Side-chain substitutions in a nanobody against a bacterial acylphosphatase

The target is a bacterial acylphosphatase, a small enzyme that hydrolyzes acyl phosphates. The modelled binding site spans a helix and the neighboring beta strands. All structures and binding outcomes here come from computation, and none has been measured.

Target sequence: MRDRAARRGLISGRVQGVYYRESTRQQAQRLGVTGWVRNLADGRVECHLEGSVEALTHMERWLWQGPTAAQVTGVVLEEVACEGLTDFQVRRKDA

Starting nanobody: EVQLVESGGGLVQPGGSLTLSCAASGFTVSSATMAWYRQAPGKKRELVAYIGRSGSTWYMKSVKGRFTISRDNAKNSVYLQMNSLRAEDTAVYYCAAWRFTSPSTYWGQGTLVTVSS

Backbone model:
């Protein structure tokens, strides 16, 4: 019986260049969520979140809000397999 | 081709109720985050409620307890049940969708709700 779940997320809106990734890392640490966050070439933010279902629900609600400078217009999450991540990383966009 | 078609708007007295419907085509509503936004004259469009792929819901503070978002997968539709309506709820209401497979936000054309005595 697992006590952790994982979600892959995509965040739309004015979400790049507004400290969204670093703010996401800080919120994830507060909630005990591990994973990573990165910018996508299409302007969205992508994340991988691992934690309790309760923590992930709180994380989803926060992703819709974001930091003050962000203008989030949409969030979609998909359930995925846990990778066993132990920290939360801000990743750089790769080409 | 993705389409969202809202219906159910109209004129209603304060304290009344309306149910808005959003019929989706071109994708399955259970594969997306579905939401209702509203825009009053001279105001910015604001998020009213969402329902995520997992069925998780959220409501803006001013409507929590009065509005309920729901999803009917068999009819490929999303609803907003609006109870105890107030004049401040007067707006054009838009259905919106975000899919994992597309960077686009999909919007309906909107349905007008007028709350007036």
């Amino acid at each position: 019986m697992r006590d952790r779940a994982a979600r892959r997320g995509l965040i739309s809106g004015r979400v790049q260049g507004v400290y969204y990734r670093e703010s996401t890392r800080q919120q994830a640490q507060r909630l005990g969520v591990t994973g990573w966050v990165r910018n996508l070439a299409d302007g969205r933010v992508e994340c991988h979140l691992e934690g309790s279902v309760e923590a992930l629900t709180h994380m989803e609600r926060w992703l819709w809000q974001g930091p003050t400078a962000a203008q989030v217009t949409g969030v979609v999450l998909e359930e995925v397999a846990c990778e066993g991540l132990t920290d939360f990383q801000v990743r750089r966009k790769d080409a | 081709e993705v389409q969202l078609v809202e219906s159910g708007g109209g004129l209603v007295q304060p304290g009344g109720s309306l149910t808005l419907s959003c019929a989706a085509s071109g994708f399955t509503v259970s594969s997306a985050t579905m939401a209702w936004y509203r825009q009053a004259p001279g105001k910015k469009r604001e998020l009213v409620a969402y329902i995520g792929r997992s069925g998780s819901t959220w409501y803006m503070k001013s409507v929590k307890g009065r509005f309920t978002i729901s999803r009917d997968n068999a009819k490929n539709s999303v609803y907003l049940q609006m109870n105890s309506l107030r004049a401040e709820d007067t707006a054009v209401y838009y259905c919106a969708a975000w899919r994992f497979t597309s960077p686009s936000t999909y919007w309906g054309q909107g349905t007008l709700v007028t709350v007036s005595s």

Numbering is sequential along each chain and follows no antibody scheme. The target's helix presents E60, R61 and W64, while its strands supply L10, R44 and the stretch from T73 to E78. Substitutions are always in the nanobody, and each mutant is built on the running best, initially the starting design.

The predicted effect of W98->F + R99->L + F100->L on binding is favorable. In CDR3, F98 keeps tryptophan's packing against target W64, T73 and G74 but cannot donate its hydrogen bond to the T73 backbone. L100 trades target R8 and G9 for V76 and a backbone hydrogen bond to R44, while position 99 stays peripheral. Nanobody R53 exchanges its salt bridge to target E78 for a hydrogen bond to the L77 backbone. No single substitution can be credited, and all three carry forward.

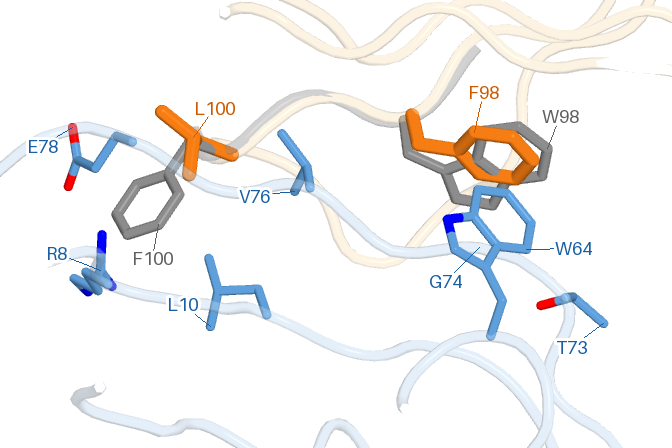
F100->L and W98->F near target L10, W64 and V76, with old side chains gray, new ones orange and target residues blue. Only one of the repeated predictions is pictured each time, with dashes for its possible hydrogen bonds; the discussion ignores those that don't recur across predictions.

Computed affinity following T33->M turns out much lower. T33, in CDR1, rests against target W64 and V76 and hydrogen-bonds to the V75 backbone. The mutant cannot be placed reliably, plausibly because methionine is longer and has no hydroxyl.

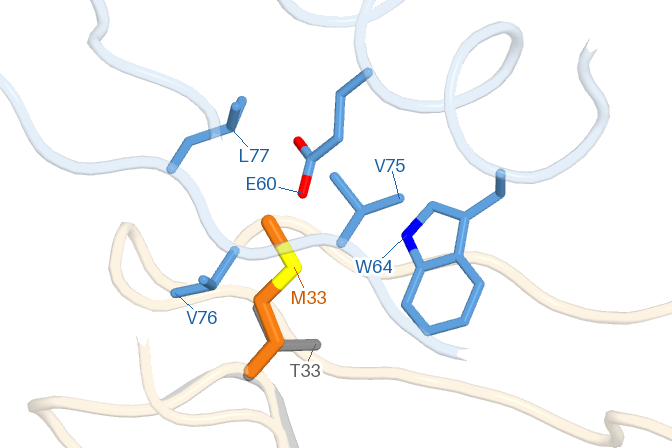
T33->M overlaid on the earlier pose, near target W64, V75 and V76.

The R53->Y + L99->V mutant's affinity is expected to sink far below the running best. R53, in CDR2, lies along target V76 and E78, whereas L99 only grazes the target. No dependable complex emerges. Losing a positive charge near E78 may matter, though the substitutions are not separated.

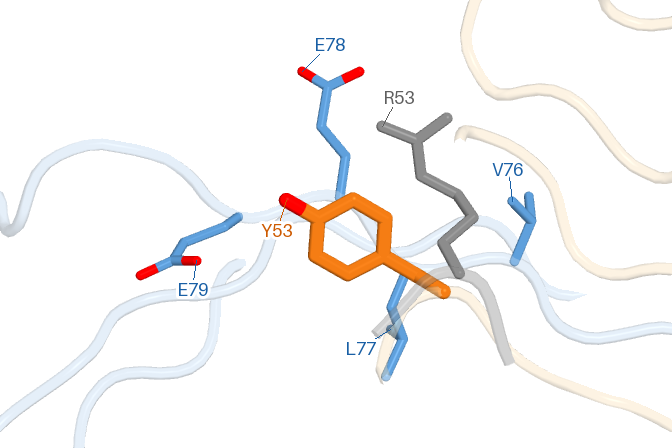
R53->Y beside target V76, L77 and E78.

Here's the takeaway for T33->W + T105->N: predicted binding deteriorates sharply. T105 in CDR3 only brushes target T73, so suspicion falls on the bulky indole replacing a small hydrogen-bonding residue beside the target strand. The mutant's own contacts are uncertain.

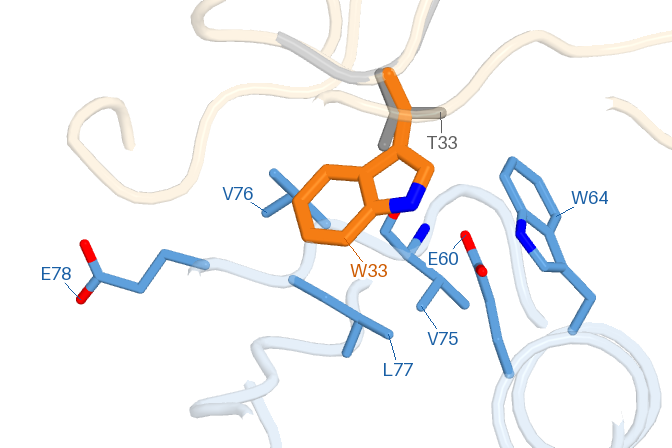
T33->W overlaid on the earlier pose, near target E60, W64 and V76.

L100->W is a large loss for modelled binding. Tryptophan keeps leucine's contacts and adds target R8, G9 and L77. Nanobody R53 regains its salt bridge, but Y37 and R53 lose their hydrogen bonds to the target backbone at T73 and L77. The large ring may gain its extra contact at the expense of the fit along the strand.

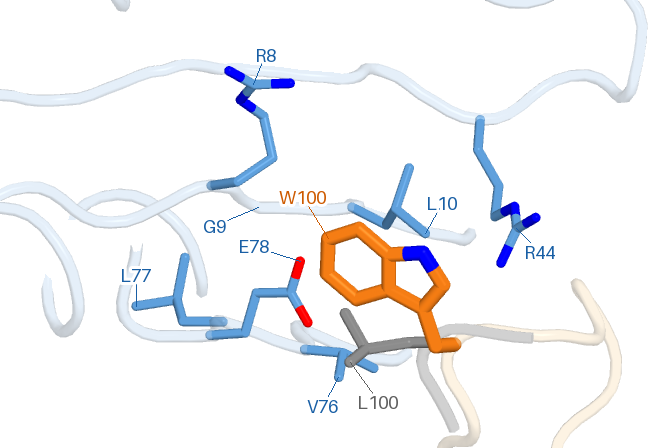
L100->W among target R8, L10, V76 and E78.

Relative to the running best, Y50->A + T57->E makes the predicted interaction much weaker. In CDR2, Y50 covers target E60 and W64, while T57 hardly reaches R61. The model finds no convincing placement. Alanine removes the aromatic surface facing the helix, a likely cost, although the added glutamate may contribute.

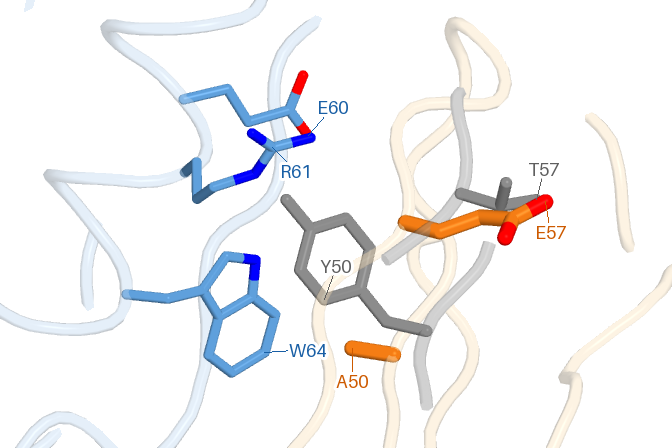
Y50->A and T57->E by target E60, R61 and W64.

The computed effect of T33->S on binding is favorable, and S33 carries forward. Serine keeps the hydrogen bond to the target's V75 backbone and the contact with V76, but no longer touches W64. Nanobody L100 also loses its backbone bond to target R44. These losses do not explain the gain, but perhaps a hydroxyl fits more easily without threonine's methyl group.

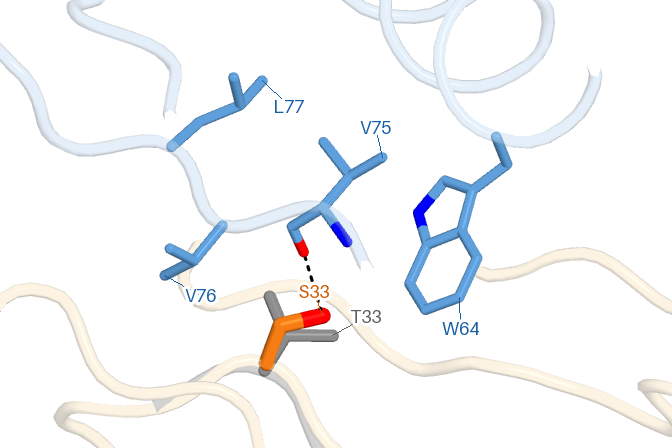
T33->S next to target W64, V75 and V76.

Predicted affinity following R53->H + L100->I turns out far lower. Both original residues lean on target V76 and E78, and the mutant has no trustworthy bound arrangement. Histidine is shorter than arginine and mostly uncharged, and isoleucine branches closer to the backbone than leucine, so either could disturb this patch.

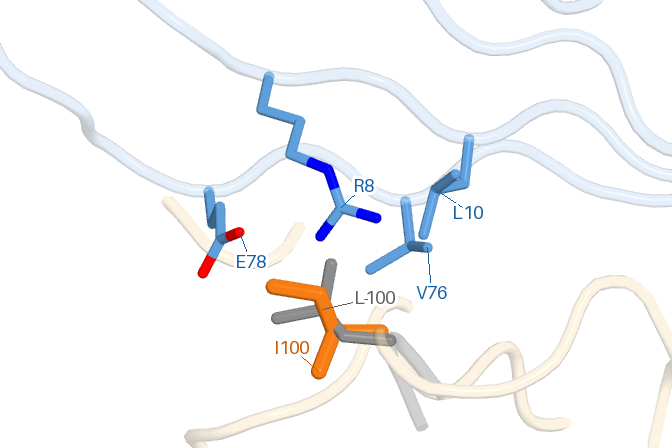
L100->I overlaid on the earlier pose, near target L10, V76 and E78.

The Y50->W + F98->W mutant's affinity is expected to rise above the running best. W50 covers target E60, R61 and W64, just as tyrosine does. W98 keeps target W64, T73 and G74 and also reaches V76. Broader nonpolar packing may be the benefit, though neither substitution is tested alone. Both carry forward.

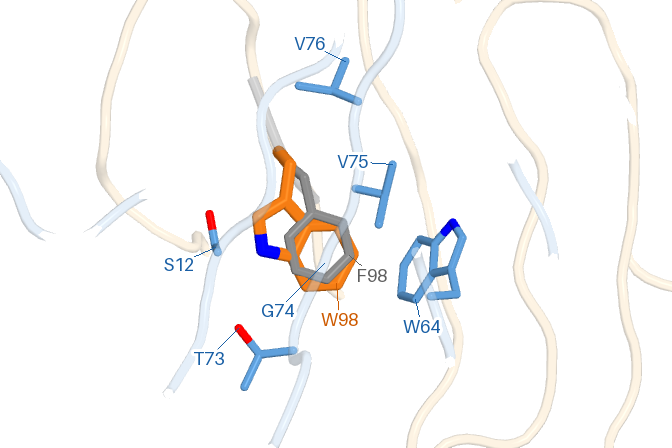
F98->W against target W64, T73, G74 and V76.

For S33->T + S56->R + W98->F, the takeaway is that modelled binding deteriorates greatly. The mutant undoes two accepted substitutions and replaces S56, a CDR2 hydrogen-bond partner of target E60. Arginine could in principle pair with glutamate, but may be too long here. Without a reliable structure, the cause stays open.

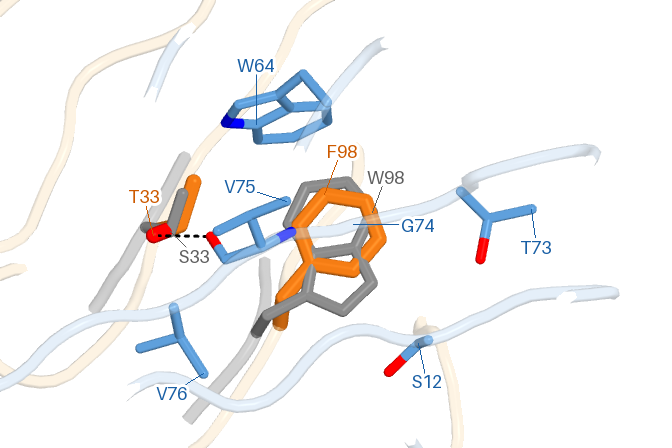
W98->F and S33->T near target W64, T73 and V75.

S54->R + L100->G + T105->A is a heavy loss for predicted binding. Nanobody S54 and T105 sit at the fringe of the interface, while L100 presses on target V76 and E78. Glycine removes that side chain and loosens the loop, which is a reasonable explanation, although the new contacts cannot be established.

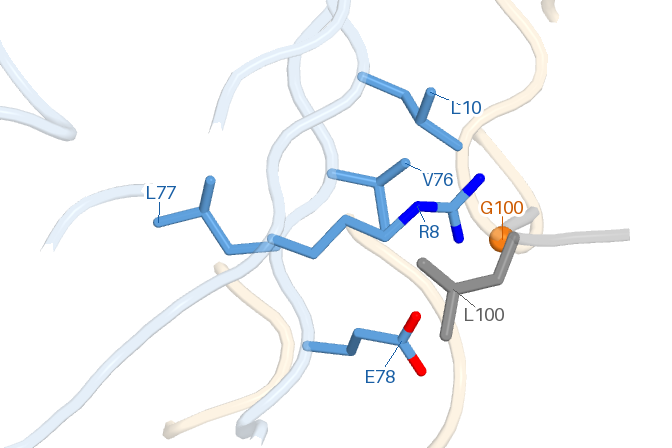
L100->G overlaid on the earlier pose, near target L10, V76 and E78.

Compared with the running best, W50->Y + G52->I + S56->N makes the computed interaction far weaker. All three CDR2 positions meet target E60: W50 packs against it, G52 skims it and S56 hydrogen-bonds to it. The mutant's placement is unresolved. Larger residues at 52 and 56 may crowd the helix.

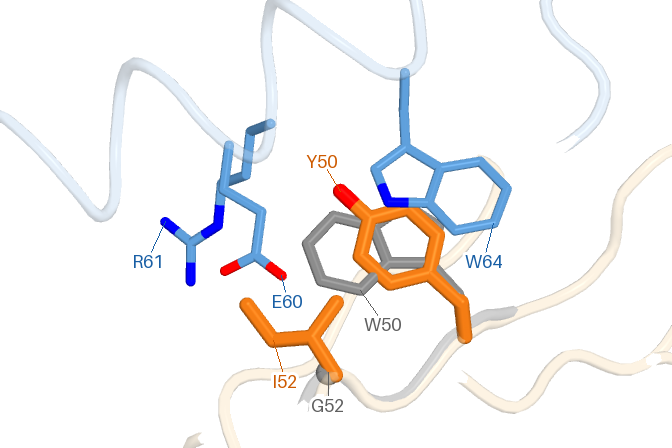
W50->Y and G52->I overlaid on the earlier pose, by target E60, R61 and W64.

The predicted effect of S33->T alone is strongly detrimental. Threonine keeps serine's contacts with target V75 and V76. Nanobody W98 leaves target V76 and gains a hydrogen bond to the T73 backbone, while R53 forms a salt bridge with target E78 and L100 reaches target L10. The contacts do not account for so large a drop, but serine is now preferred in two backgrounds.

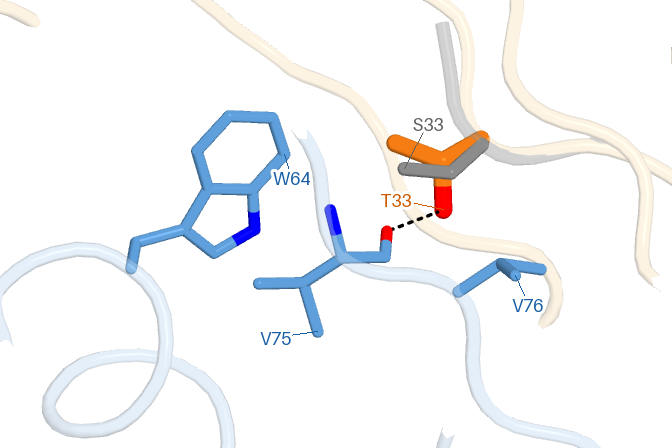
S33->T beside target W64, V75 and V76.

Modelled affinity following T57->L + S102->N turns out much lower. L57 preserves threonine's backbone hydrogen bond to target R61. In CDR3, however, N102 loses serine's backbone bond to target R44 and scarcely meets that residue. This suggests an unfavorable loop shift, without clearing leucine of a role.

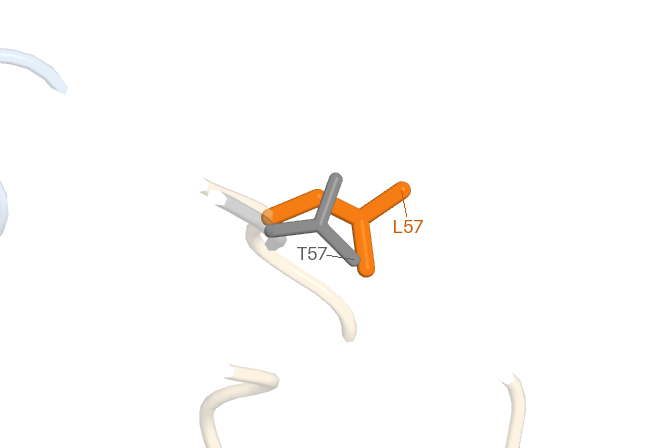
T57->L, with no target residue close enough to be drawn.

The W50->Y + T57->W mutant's affinity is predicted to climb above the running best. Y50 holds the same target residues as tryptophan, E60, R61 and W64. W57 gives up the backbone hydrogen bond to target R61 and makes only glancing contact. These changes offer no clear reason for the improvement. Both substitutions carry forward.

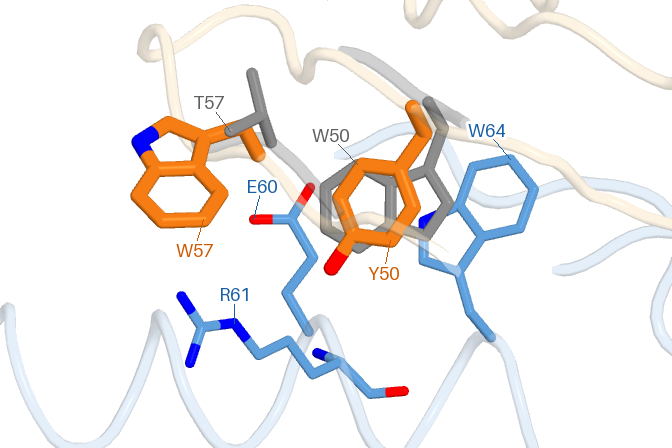
W50->Y and T57->W near target E60, R61 and W64.

The takeaway for R53->S + L100->F is that computed binding deteriorates. S53 still hydrogen-bonds to the target's L77 backbone but loses arginine's packing on V76 and E78. F100 adds target R8, L10 and L77. As with tryptophan at 100, wider contact accompanies a poorer result, though here the shortened residue 53 could equally be responsible.

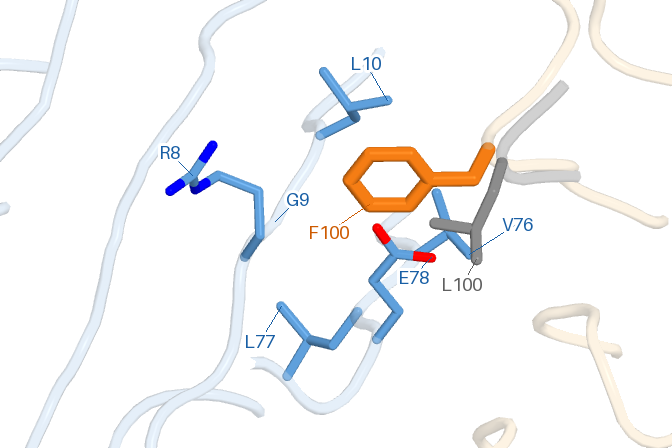
L100->F among target R8, L10, V76 and E78.

S33->T + W98->A is a loss for predicted binding. A98 retains only target G74, giving up W64, T73 and V76. T33 reaches target W64, and CDR3 picks up target L10 and backbone hydrogen bonds to R44 and S12. These additions apparently cannot offset the missing ring and the return of threonine.

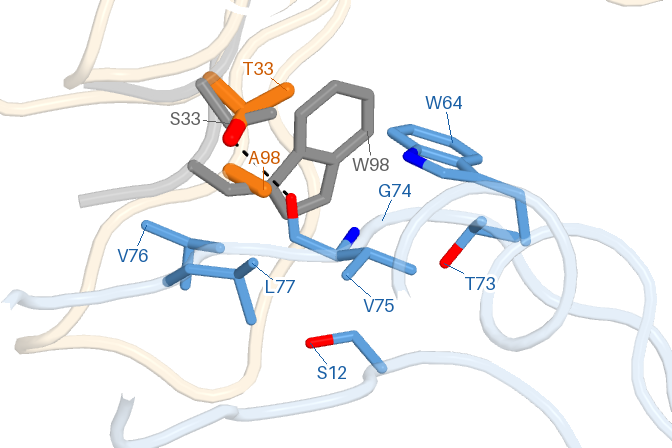
W98->A and S33->T by target W64, T73, G74 and V76.

The overall best is the design reached with W50->Y + T57->W, and its predicted binding is far better than that of the starting nanobody. Its net changes are T33->S + T57->W + R99->L + F100->L, since Y50 and W98 end as they begin.

Final nanobody: EVQLVESGGGLVQPGGSLTLSCAASGFTVSSASMAWYRQAPGKKRELVAYIGRSGSWWYMKSVKGRFTISRDNAKNSVYLQMNSLRAEDTAVYYCAAWLLTSPSTYWGQGTLVTVSS

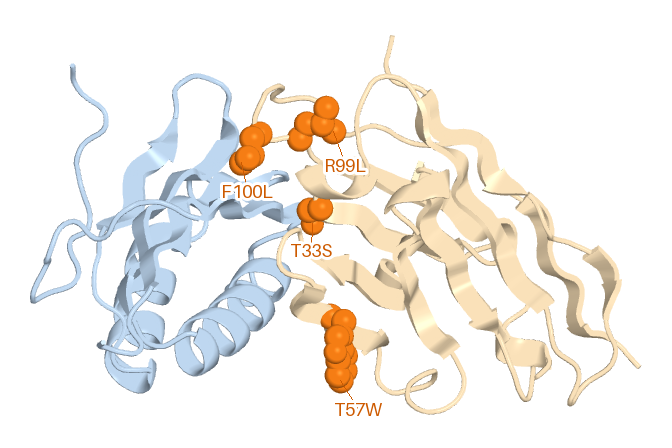
The whole final complex, with the target pale blue, the nanobody pale orange and side chains that differ from the start as orange spheres.

Against this target, the predictions favor aromatic packing on the helix together with hydrogen bonds to the adjacent strand's backbone. Nanobody Y50 and W98 meet target W64, and every running best has aromatic residues at both positions. Nanobody Y37, S33 and R53 bond to the target backbone at T73, V75 and L77, with serine at 33 the best-isolated preference. Leucine at 100 and arginine at 53 suit the target's V76 and E78 patch, and a small hydroxyl at 56 serves target E60. Nanobody Y37, L47, W58 and P103 make contacts but are never varied, while W57 and L99 are supported only in combination.

The predictions disfavor anything tried that is larger than serine at 33, and tryptophan at 100. Combined substitutions also caution against stripping the rings from 50 or 98, replacing R53 or L100, and enlarging G52, S56 or S102.